The target is a YdhG-like domain-containing protein from Actinomycetes, and the sequence used here may be just one domain of it.

Target sequence: MAEKPPDSVDEYLAAFPAEERAVLEEIRQTIRRAAPTAVESISYGMPTFSVQGHSLLYFAGWKHHVAVYAIPTMSPALEKELVNFRKAKDTLNFPLTRPMPYDLIDRLTRAVIDLRGSTQR

Starting nanobody (VHH): EVQLVESGGGVVQPGGSLRLSCAASGFTVSDYAMAWYRQAAGIERELIASIWLHGPKFYVDSVKGRFTISRDNSENTMYLQMNSLRAEDTGLYYCARQDEDVPGGFYWGQGTLVTVSS

Co-folded model of the target and the binder:
């Protein structure tokens, strides 16, 4: 059995069954492509992306969905696309029983970067 | 509504054993990472054991080899088997479920008291 929580995103993903692991890996790569300067790590036992020491977003695999956290209210146009995925104020749930919307996750990540950059300065 | 109810605490002599139960309602125990925390008098609540979504278990060094975390989906209950109990194991034991909506957040039970004394 594992002696401790994962120390890296690779270790985190390795604990998942192959089909779910592939989805989570593609989400990881989608975020990496959208946020090339982000550093990945583990916080709260889940994959975390940060820019210059400030958290950008987190994601985690659950039994039936992937949750993406730290996603504030976006533009009205983007929120229209996110409405069926909003679980809580800053949380989105993407069902694993449906095709994962990688393009939406890419656009969402880029929008969060823009918003965080403007509010951090 | 998520509820967690601990039971099985009591007074036991050093070297003895206890089995704690955490009865869950409002969710399935195997669908979430869950944990046991311990709070001794005058000390902040500390993680002692956890069980992750896909089955991996973690134990702090002070309980490793003596305590076993497990869950039983048919009873929707998480357990902590505590063997070779020591005086420093005395405290209030809480079960916790990871909050899927709040990173680092948990749902907590009310706790069950374990007293290890001769």
């Amino acid at each position: 059995m594992a002696e401790k929580p994962p120390d890296s995103v690779d270790e985190y993903l390795a604990a998942f069954p192959a089909e779910e692991r592939a989805v989570l890996e593609e989400i990881r790569q989608t975020i990496r492509r959208a946020a090339p300067t982000a550093v990945e790590s583990i916080s709260y036992g889940m994959p975390t992306f940060s820019v210059q020491g400030h958290s950008l977003l987190y994601f985690a695999g659950w039994k039936h969905h992937v949750a993406v956290y730290a996603i504030p209210t976006m533009s009205p146009a983007l929120e229209k696309e996110l409405v069926n995925f909003r679980k809580a104020k800053d949380t989105l749930n993407f069902p694993l029983t449906r095709p994962m919307p990688y393009d939406l996750i890419d656009r969402l990540t880029r929008a969060v970067i823009d918003l965080r950059g403007s509010t951090q300065r | 509504e998520v509820q967690l109810v601990e039971s099985g605490g009591g007074v036991v002599q050093p070297g003895g054993s206890l089995r704690l139960s955490c009865a869950a309602s409002g969710f399935t125990v195997s669908d979430y990472a869950m944990a046991w925390y311990r709070q001794a008098a005058g000390i902040e609540r500390e993680l002692i054991a956890s069980i992750w979504l896909h089955g991996p278990k973690f134990y702090v060094d002070s309980v490793k080899g003596r305590f076993t975390i497990s869950r039983d989906n048919s009873e929707n209950t998480m357990y902590l088997q505590m063997n070779s109990l020591r005086a420093e194991d005395t405290g209030l034991y809480y079960c916790a479920r990871q909050d899927e909506d709040v990173p680092g957040g948990f749902y907590w039970g009310q706790g069950t008291l374990v007293t290890v004394s001769s």

The site on the target took in the N-terminal loop (A2 to P6), a partly helical stretch carrying Y12, A15, F16, P17 and E20, and a loop bearing W62 and K63. It continued across strand residues, among them M46, H65, Y69 and T91, to the loop residues Y44 and K87. Residues are numbered sequentially along each chain, without an antibody numbering scheme. All structures and effects on binding were computed by a prediction model, and none was measured.

## Mutant 1: E100→P

E100→P, in CDR3, was predicted to diminish binding, and the starting design was retained. The glutamate had rested against target W62 and paired with target K87, while its backbone hydrogen-bonded to target Y69. The proline mutant could not be placed on the target with confidence, so there were no new contacts to compare. Proline restricts the backbone and has no amide hydrogen, and it may have been incompatible with the loop shape that met Y69.

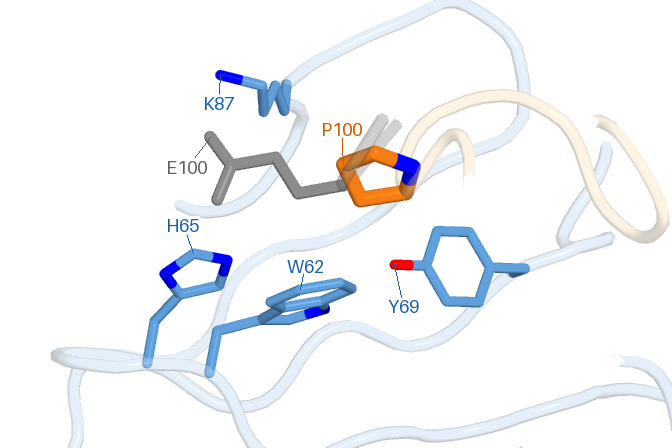
E100→P, with the old side chain in gray, the new one in orange, and target W62, H65, Y69 and K87 in blue. Each close-up shows one of several predicted models, with close polar atoms joined by dashes; the text counts only contacts that most of the models share.

## Mutant 2: G104→I

With G104→I, further along CDR3, predicted binding was essentially unchanged, and glycine stayed. The isoleucine packed against target Y44, which glycine had only grazed, and the nanobody shifted. Binder D31 gained a salt bridge to target K63, and binder H54 and P56 met target A15 and P6, respectively. In exchange, binder Y32 left target W62, binder P103 left Y44, and binder E100 lost its bridge to target K87. The gains and losses seem to have cancelled.

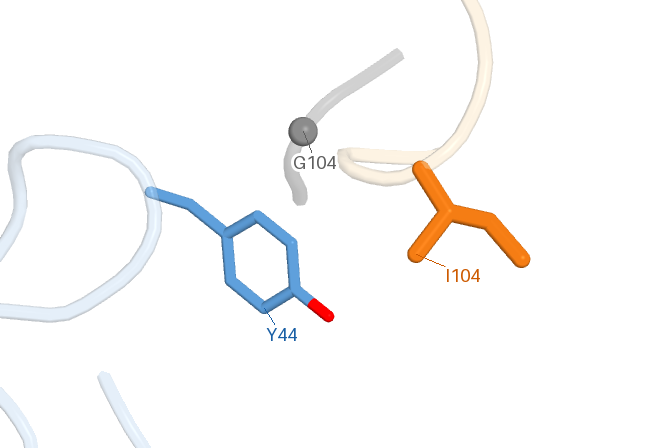
G104→I beside target Y44.

## Mutant 3: P56→K

The modelled interface improved with P56→K in CDR2, and this mutant became the best design so far. Proline had made no consistent contact with the target, whereas lysine formed a salt bridge with target E11. A long, flexible, positively charged side chain probably suited this position because the target's N-terminal region offers acidic partners within its reach.

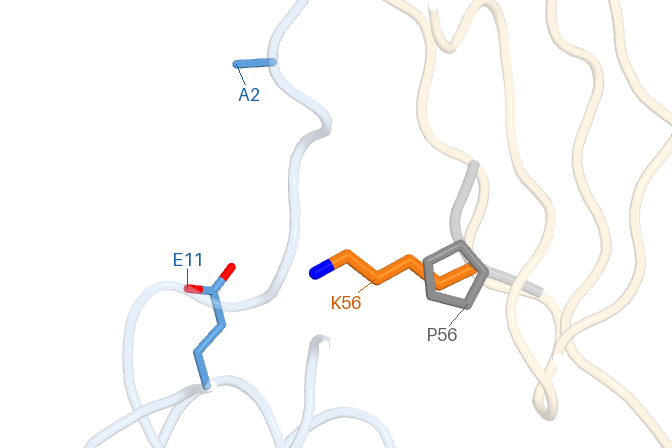
P56→K with target A2 and E11.

## Mutant 4: D99→S

Predicted binding was reduced by D99→S in CDR3, so the mutation was dropped. Aspartate and serine alike only brushed target W62, and the contacts do not explain the loss. The aspartate may have helped to hold the loop's shape or contributed through its charge at a distance, but both ideas are conjecture.

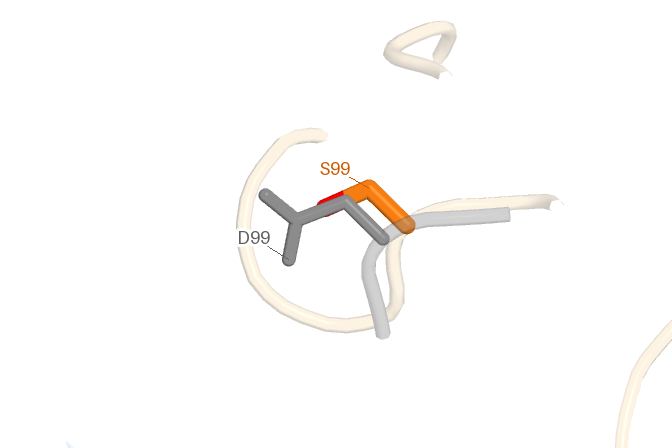
D99→S in the binder's CDR3.

## Mutant 5: L53→Y

L53→Y, in CDR2, was predicted to boost binding greatly, and it joined K56 in the best design so far. Leucine had lain against target W62 and K63, and tyrosine kept both while also reaching target F16. The nanobody settled into a new position, with binder W52 against F16, framework L47 against target P5, and binder H54 hydrogen-bonded to the backbone of target A15. Binder Y32 gave up W62, and H54 lost a hydrogen bond to target E20. The broad aromatic ring probably spanned the space between F16 and W62 better than leucine could.

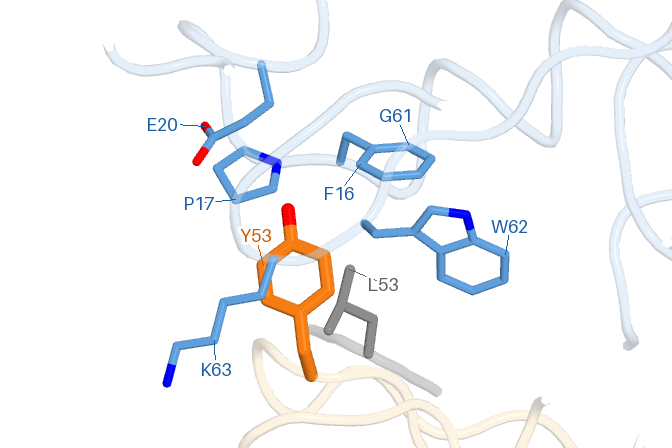
L53→Y among target F16, P17, E20, G61, W62 and K63.

## Mutant 6: D101→L

D101→L, in CDR3, left predicted binding about where it was and was not carried forward. Aspartate had packed against target K87 and made a backbone hydrogen bond to target T91. Leucine lost the packing but preserved the hydrogen bond. A main-chain interaction can survive a complete change of side-chain chemistry, which may be why the swap was tolerated.

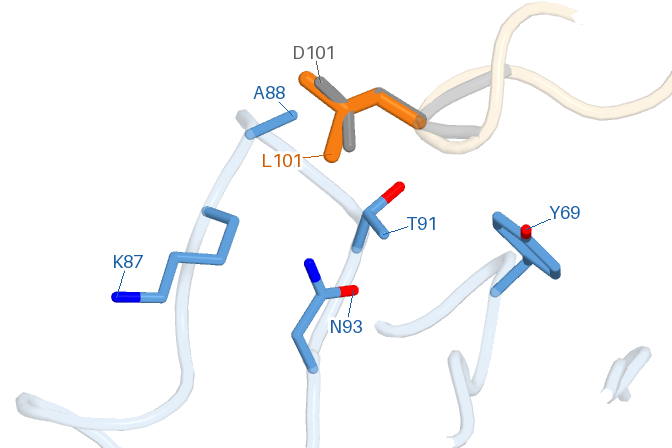
D101→L with target Y69, K87, A88, T91 and N93.

## Mutant 7: Y53→V

The modelled interface deteriorated sharply with Y53→V, and tyrosine was kept in CDR2. Where the ring had touched target F16, W62 and K63, valine reached only K63. The nanobody moved, breaking the salt bridge from binder D31 to K63 and separating binder L47 from target P5 and binder W52 from target Y12. Some earlier contacts returned (binder Y32, H54 and E100 with target W62, E20 and K87, respectively) but did not compensate. A short, branched side chain was apparently unable to connect the target's aromatic residues.

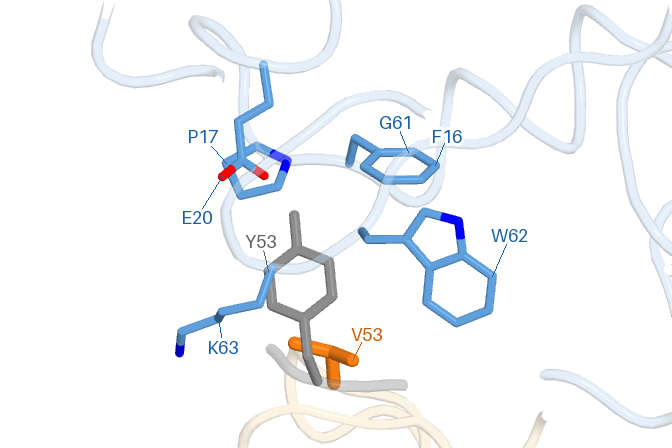
Y53→V with target F16, W62, K63 and their neighbours.

## Mutant 8: V102→E

V102→E, in CDR3, made no appreciable difference to predicted binding, so valine remained. Either side chain made only glancing contact with target Y69. Elsewhere, binder E100 picked up target H65, while binder F58 lost target A15. That a charge could replace a hydrophobic group so quietly suggests that this side chain lay largely outside the interface.

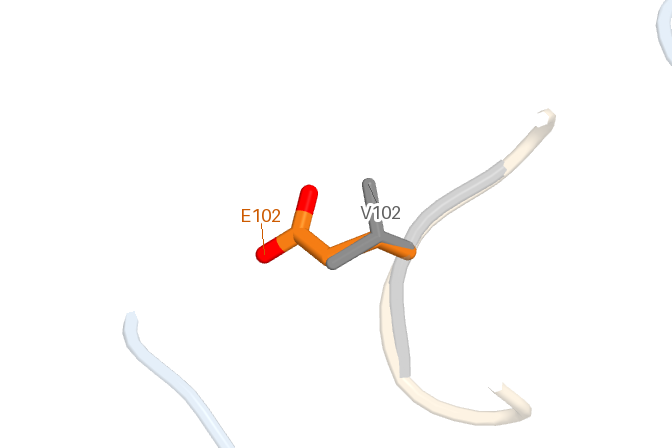
V102→E in the binder's CDR3.

## Mutant 9: A33→N

Predicted binding was improved by A33→N in CDR1, which was added to K56 and Y53 in the best design so far. Alanine had scarcely reached target W62, but the longer asparagine packed against it. Binder H54 lost its contact with target F16 at the same time. The likeliest reading is that the amide filled a small gap beside the indole ring, with no new hydrogen bond in evidence.

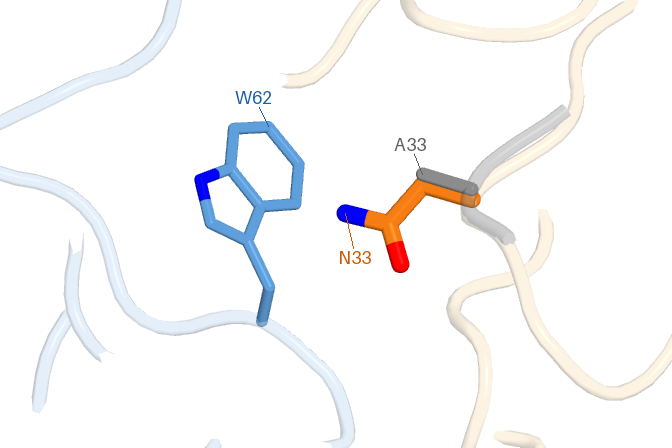
A33→N next to target W62.

## Mutant 10: W52→E

W52→E, in CDR2, was predicted to diminish binding severely and was discarded. The tryptophan had covered a hydrophobic patch formed by target P6, Y12, A15 and F16, whereas glutamate found no lasting contact. The losses spread, as binder N33 left target W62, binder L47 left target P5, and binder K56 lost its salt bridge, by then made with target E3. A smaller, charged group is a poor match for such a nonpolar surface, and removing the indole probably loosened the surrounding interface as well.

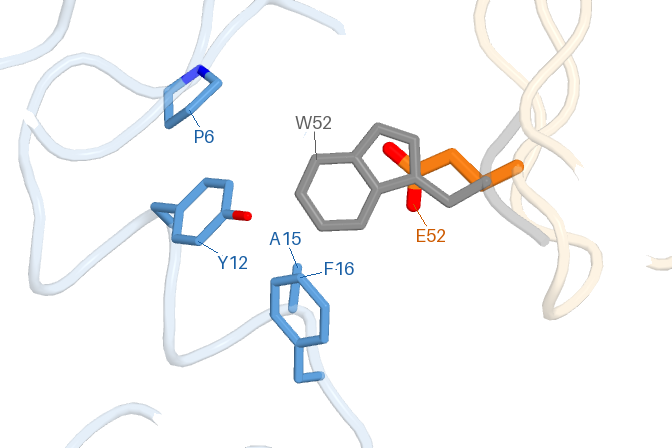
W52→E with target P6, Y12, A15 and F16.

## Mutant 11: D101→L with N33 present

When D101→L was made in the design carrying N33, predicted binding was again unchanged, and aspartate stayed. This time the aspartate had a salt bridge to target K87. Leucine could not reproduce that, but it still lay against the lysine and kept the backbone hydrogen bond to target T91. The charge pair thus appeared dispensable, perhaps because contact with the lysine's aliphatic stem served about as well.

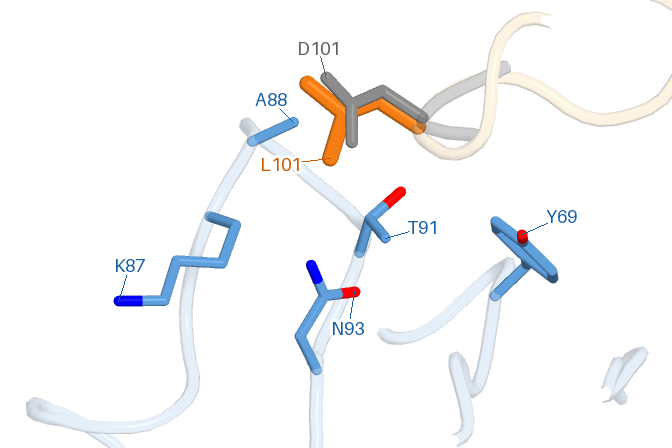
D101→L in the N33 background, with target Y69, K87, A88, T91 and N93.

## Mutant 12: S30→Y

The modelled interface was neither better nor worse with S30→Y in CDR1, and the mutation was not kept. Serine had only skimmed target K63, and tyrosine did no more despite its size. The position seems to have been too peripheral for an added ring to find a surface to cover.

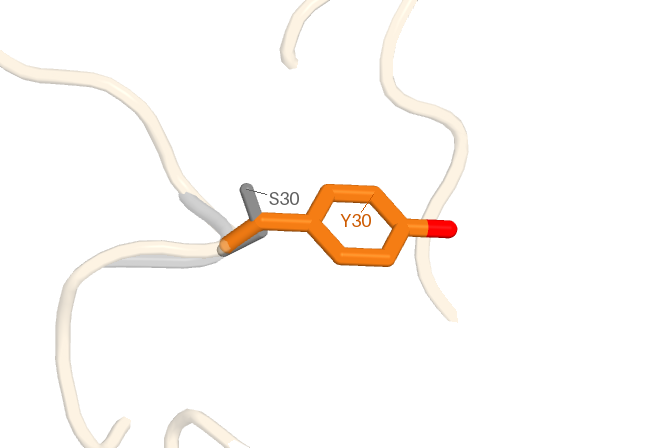
S30→Y in the binder's CDR1.

## Mutant 13: P103→W

P103→W, in CDR3, had little effect on predicted binding, and proline was retained. It already sat against target Y44, M46 and Y69. Tryptophan held those contacts and extended to target Y58 and A70, so the contacts alone do not explain the lack of gain. Possibly the extra packing was offset by the loss of proline's stiffening effect on the loop.

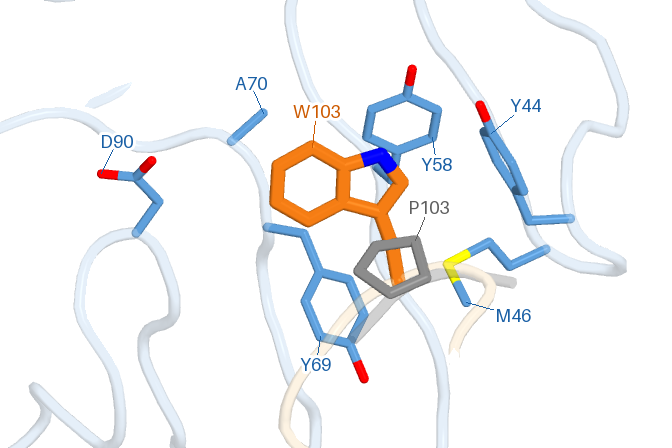
P103→W among target Y44, M46, Y58, Y69, A70 and D90.

## Mutant 14: E100→W

With E100→W in CDR3, the modelled interface deteriorated, and the best design so far stood. Like the glutamate, tryptophan packed against target W62 and H65 and made the backbone hydrogen bond to target Y69. The differences lay elsewhere, as binder D101 lost its salt bridge to target K87 and framework K64 lost touch with target E3. The bulky, rigid indole may have been hard to accommodate without disturbing the wider fit.

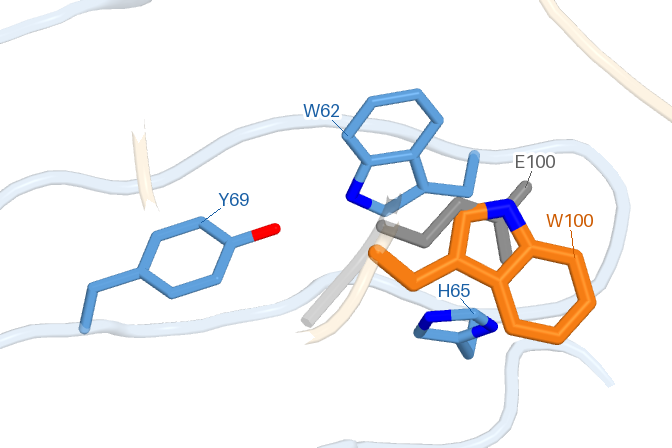
E100→W with target W62, H65 and Y69.

## Mutant 15: E100→M

Predicted binding was about the same after E100→M, so glutamate remained. Methionine preserved the packing against target W62 and H65 and the backbone hydrogen bond to target Y69, although binder Y59 and K64 slipped off target A2 and K4, respectively. Taken with the proline and tryptophan mutants, this suggests that a flexible, unbranched side chain mattered more at position 100 than a negative charge.

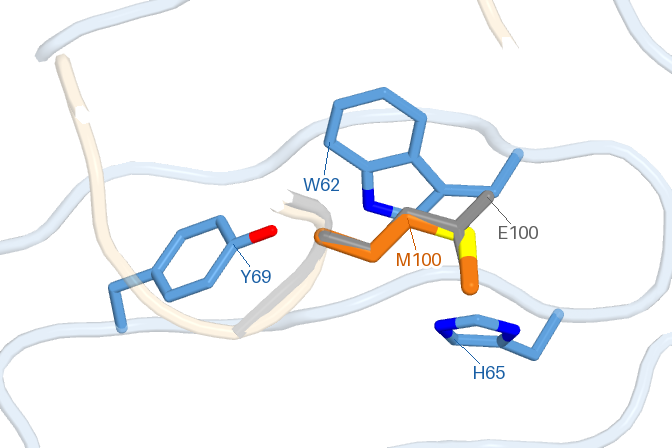
E100→M beside target W62, H65 and Y69.

## Mutant 16: V102→A

V102→A, in CDR3, left the modelled interface about as good as before and was not adopted. Alanine, like valine, hardly engaged target Y69. The neighbouring binder residue D101 lost its backbone hydrogen bond to target T91 without evident cost, so even that bond may not have been essential. As with glutamate at position 102, the result pointed to a side chain that contributed little.

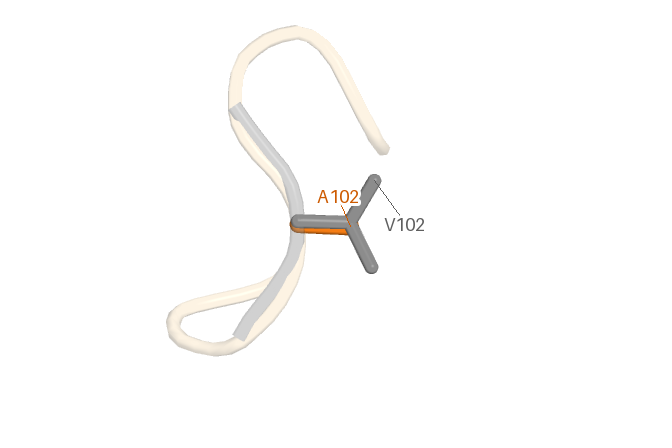
V102→A in the binder's CDR3.

## Mutant 17: H54→F

H54→F, in CDR2, was predicted neither to boost nor to diminish binding, and histidine stayed. It had hydrogen-bonded to the backbone of target A15 and leaned on target P17. Phenylalanine gave up the hydrogen bond and packed along target A15, F16 and P17. Meanwhile, binder Y53 gained a hydrogen bond to the backbone of target W62, while binder W52 lost A15 and binder K64 lost target E3. It looked like an even trade between polar and nonpolar interactions.

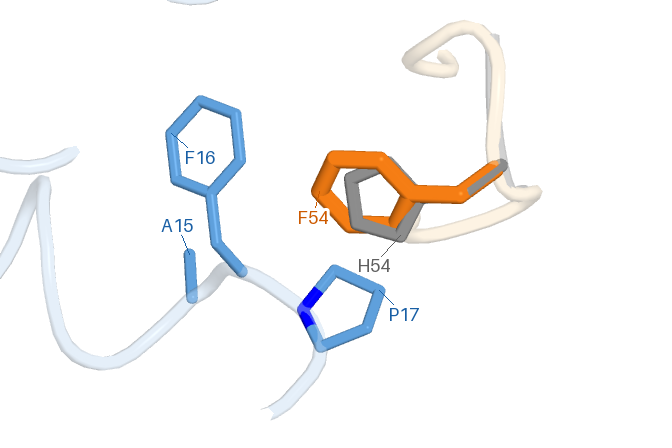
H54→F with target A15, F16 and P17.

## Mutant 18: Y53→F

Predicted binding held steady with Y53→F in CDR2, and tyrosine was retained. Phenylalanine made the same contacts with target F16, W62 and K63, and the only loss was between framework K64 and target E3. Since leucine and valine had both fared far worse than tyrosine, the advantage at this position most likely came from the aromatic ring, with little owed to the hydroxyl.

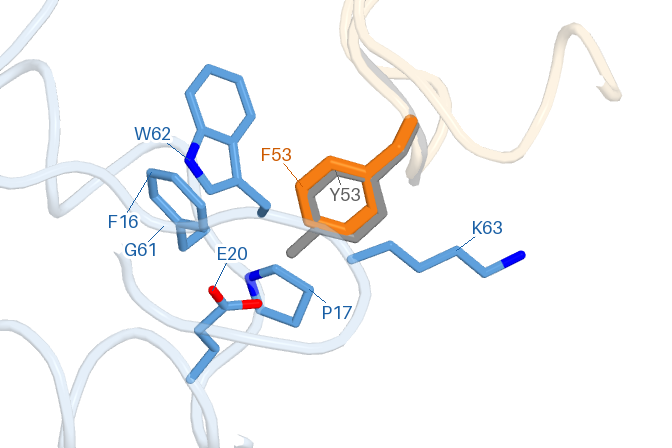
Y53→F among target F16, P17, E20, G61, W62 and K63.

## The best design and what the target wants

The best design overall carried A33→N, L53→Y and P56→K. It was predicted to bind far better than the starting nanobody, and its interface was modelled with confidence.

Final sequence: EVQLVESGGGVVQPGGSLRLSCAASGFTVSDYNMAWYRQAAGIERELIASIWYHGKKFYVDSVKGRFTISRDNSENTMYLQMNSLRAEDTGLYYCARQDEDVPGGFYWGQGTLVTVSS

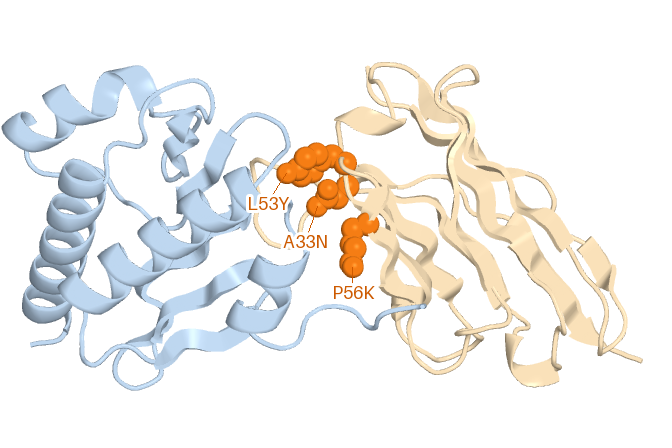
The whole final complex, with the target in pale blue, the binder in pale orange, and the side chains that differ from the start as orange spheres.

The predictions favor a binder built around neighbouring aromatic residues in CDR2. Tryptophan at position 52 covered target P6, Y12, A15 and F16, and tyrosine or phenylalanine at 53 linked target F16 to W62 and K63. Around this core, they favor asparagine over alanine at 33, to reach target W62, and lysine over proline at 56, near the acidic target residues E3 and E11. Binder L47, F58, Y59 and K64 also lined the target's N-terminal loop, and binder D31 paired with target K63, though none of these was varied.

In CDR3, the predictions favor aspartate over serine at 99 and a flexible residue such as glutamate or methionine at 100, lying against target W62 and H65 with its backbone bonded to target Y69. Binder positions 30, 54 and 101 to 104 accepted the substitutions tried, but extra bulk or contact there brought no predicted gain. The changes to avoid are proline or tryptophan at 100 and, above all, an acidic residue in place of the tryptophan at 52 or a small aliphatic one in place of the ring at 53.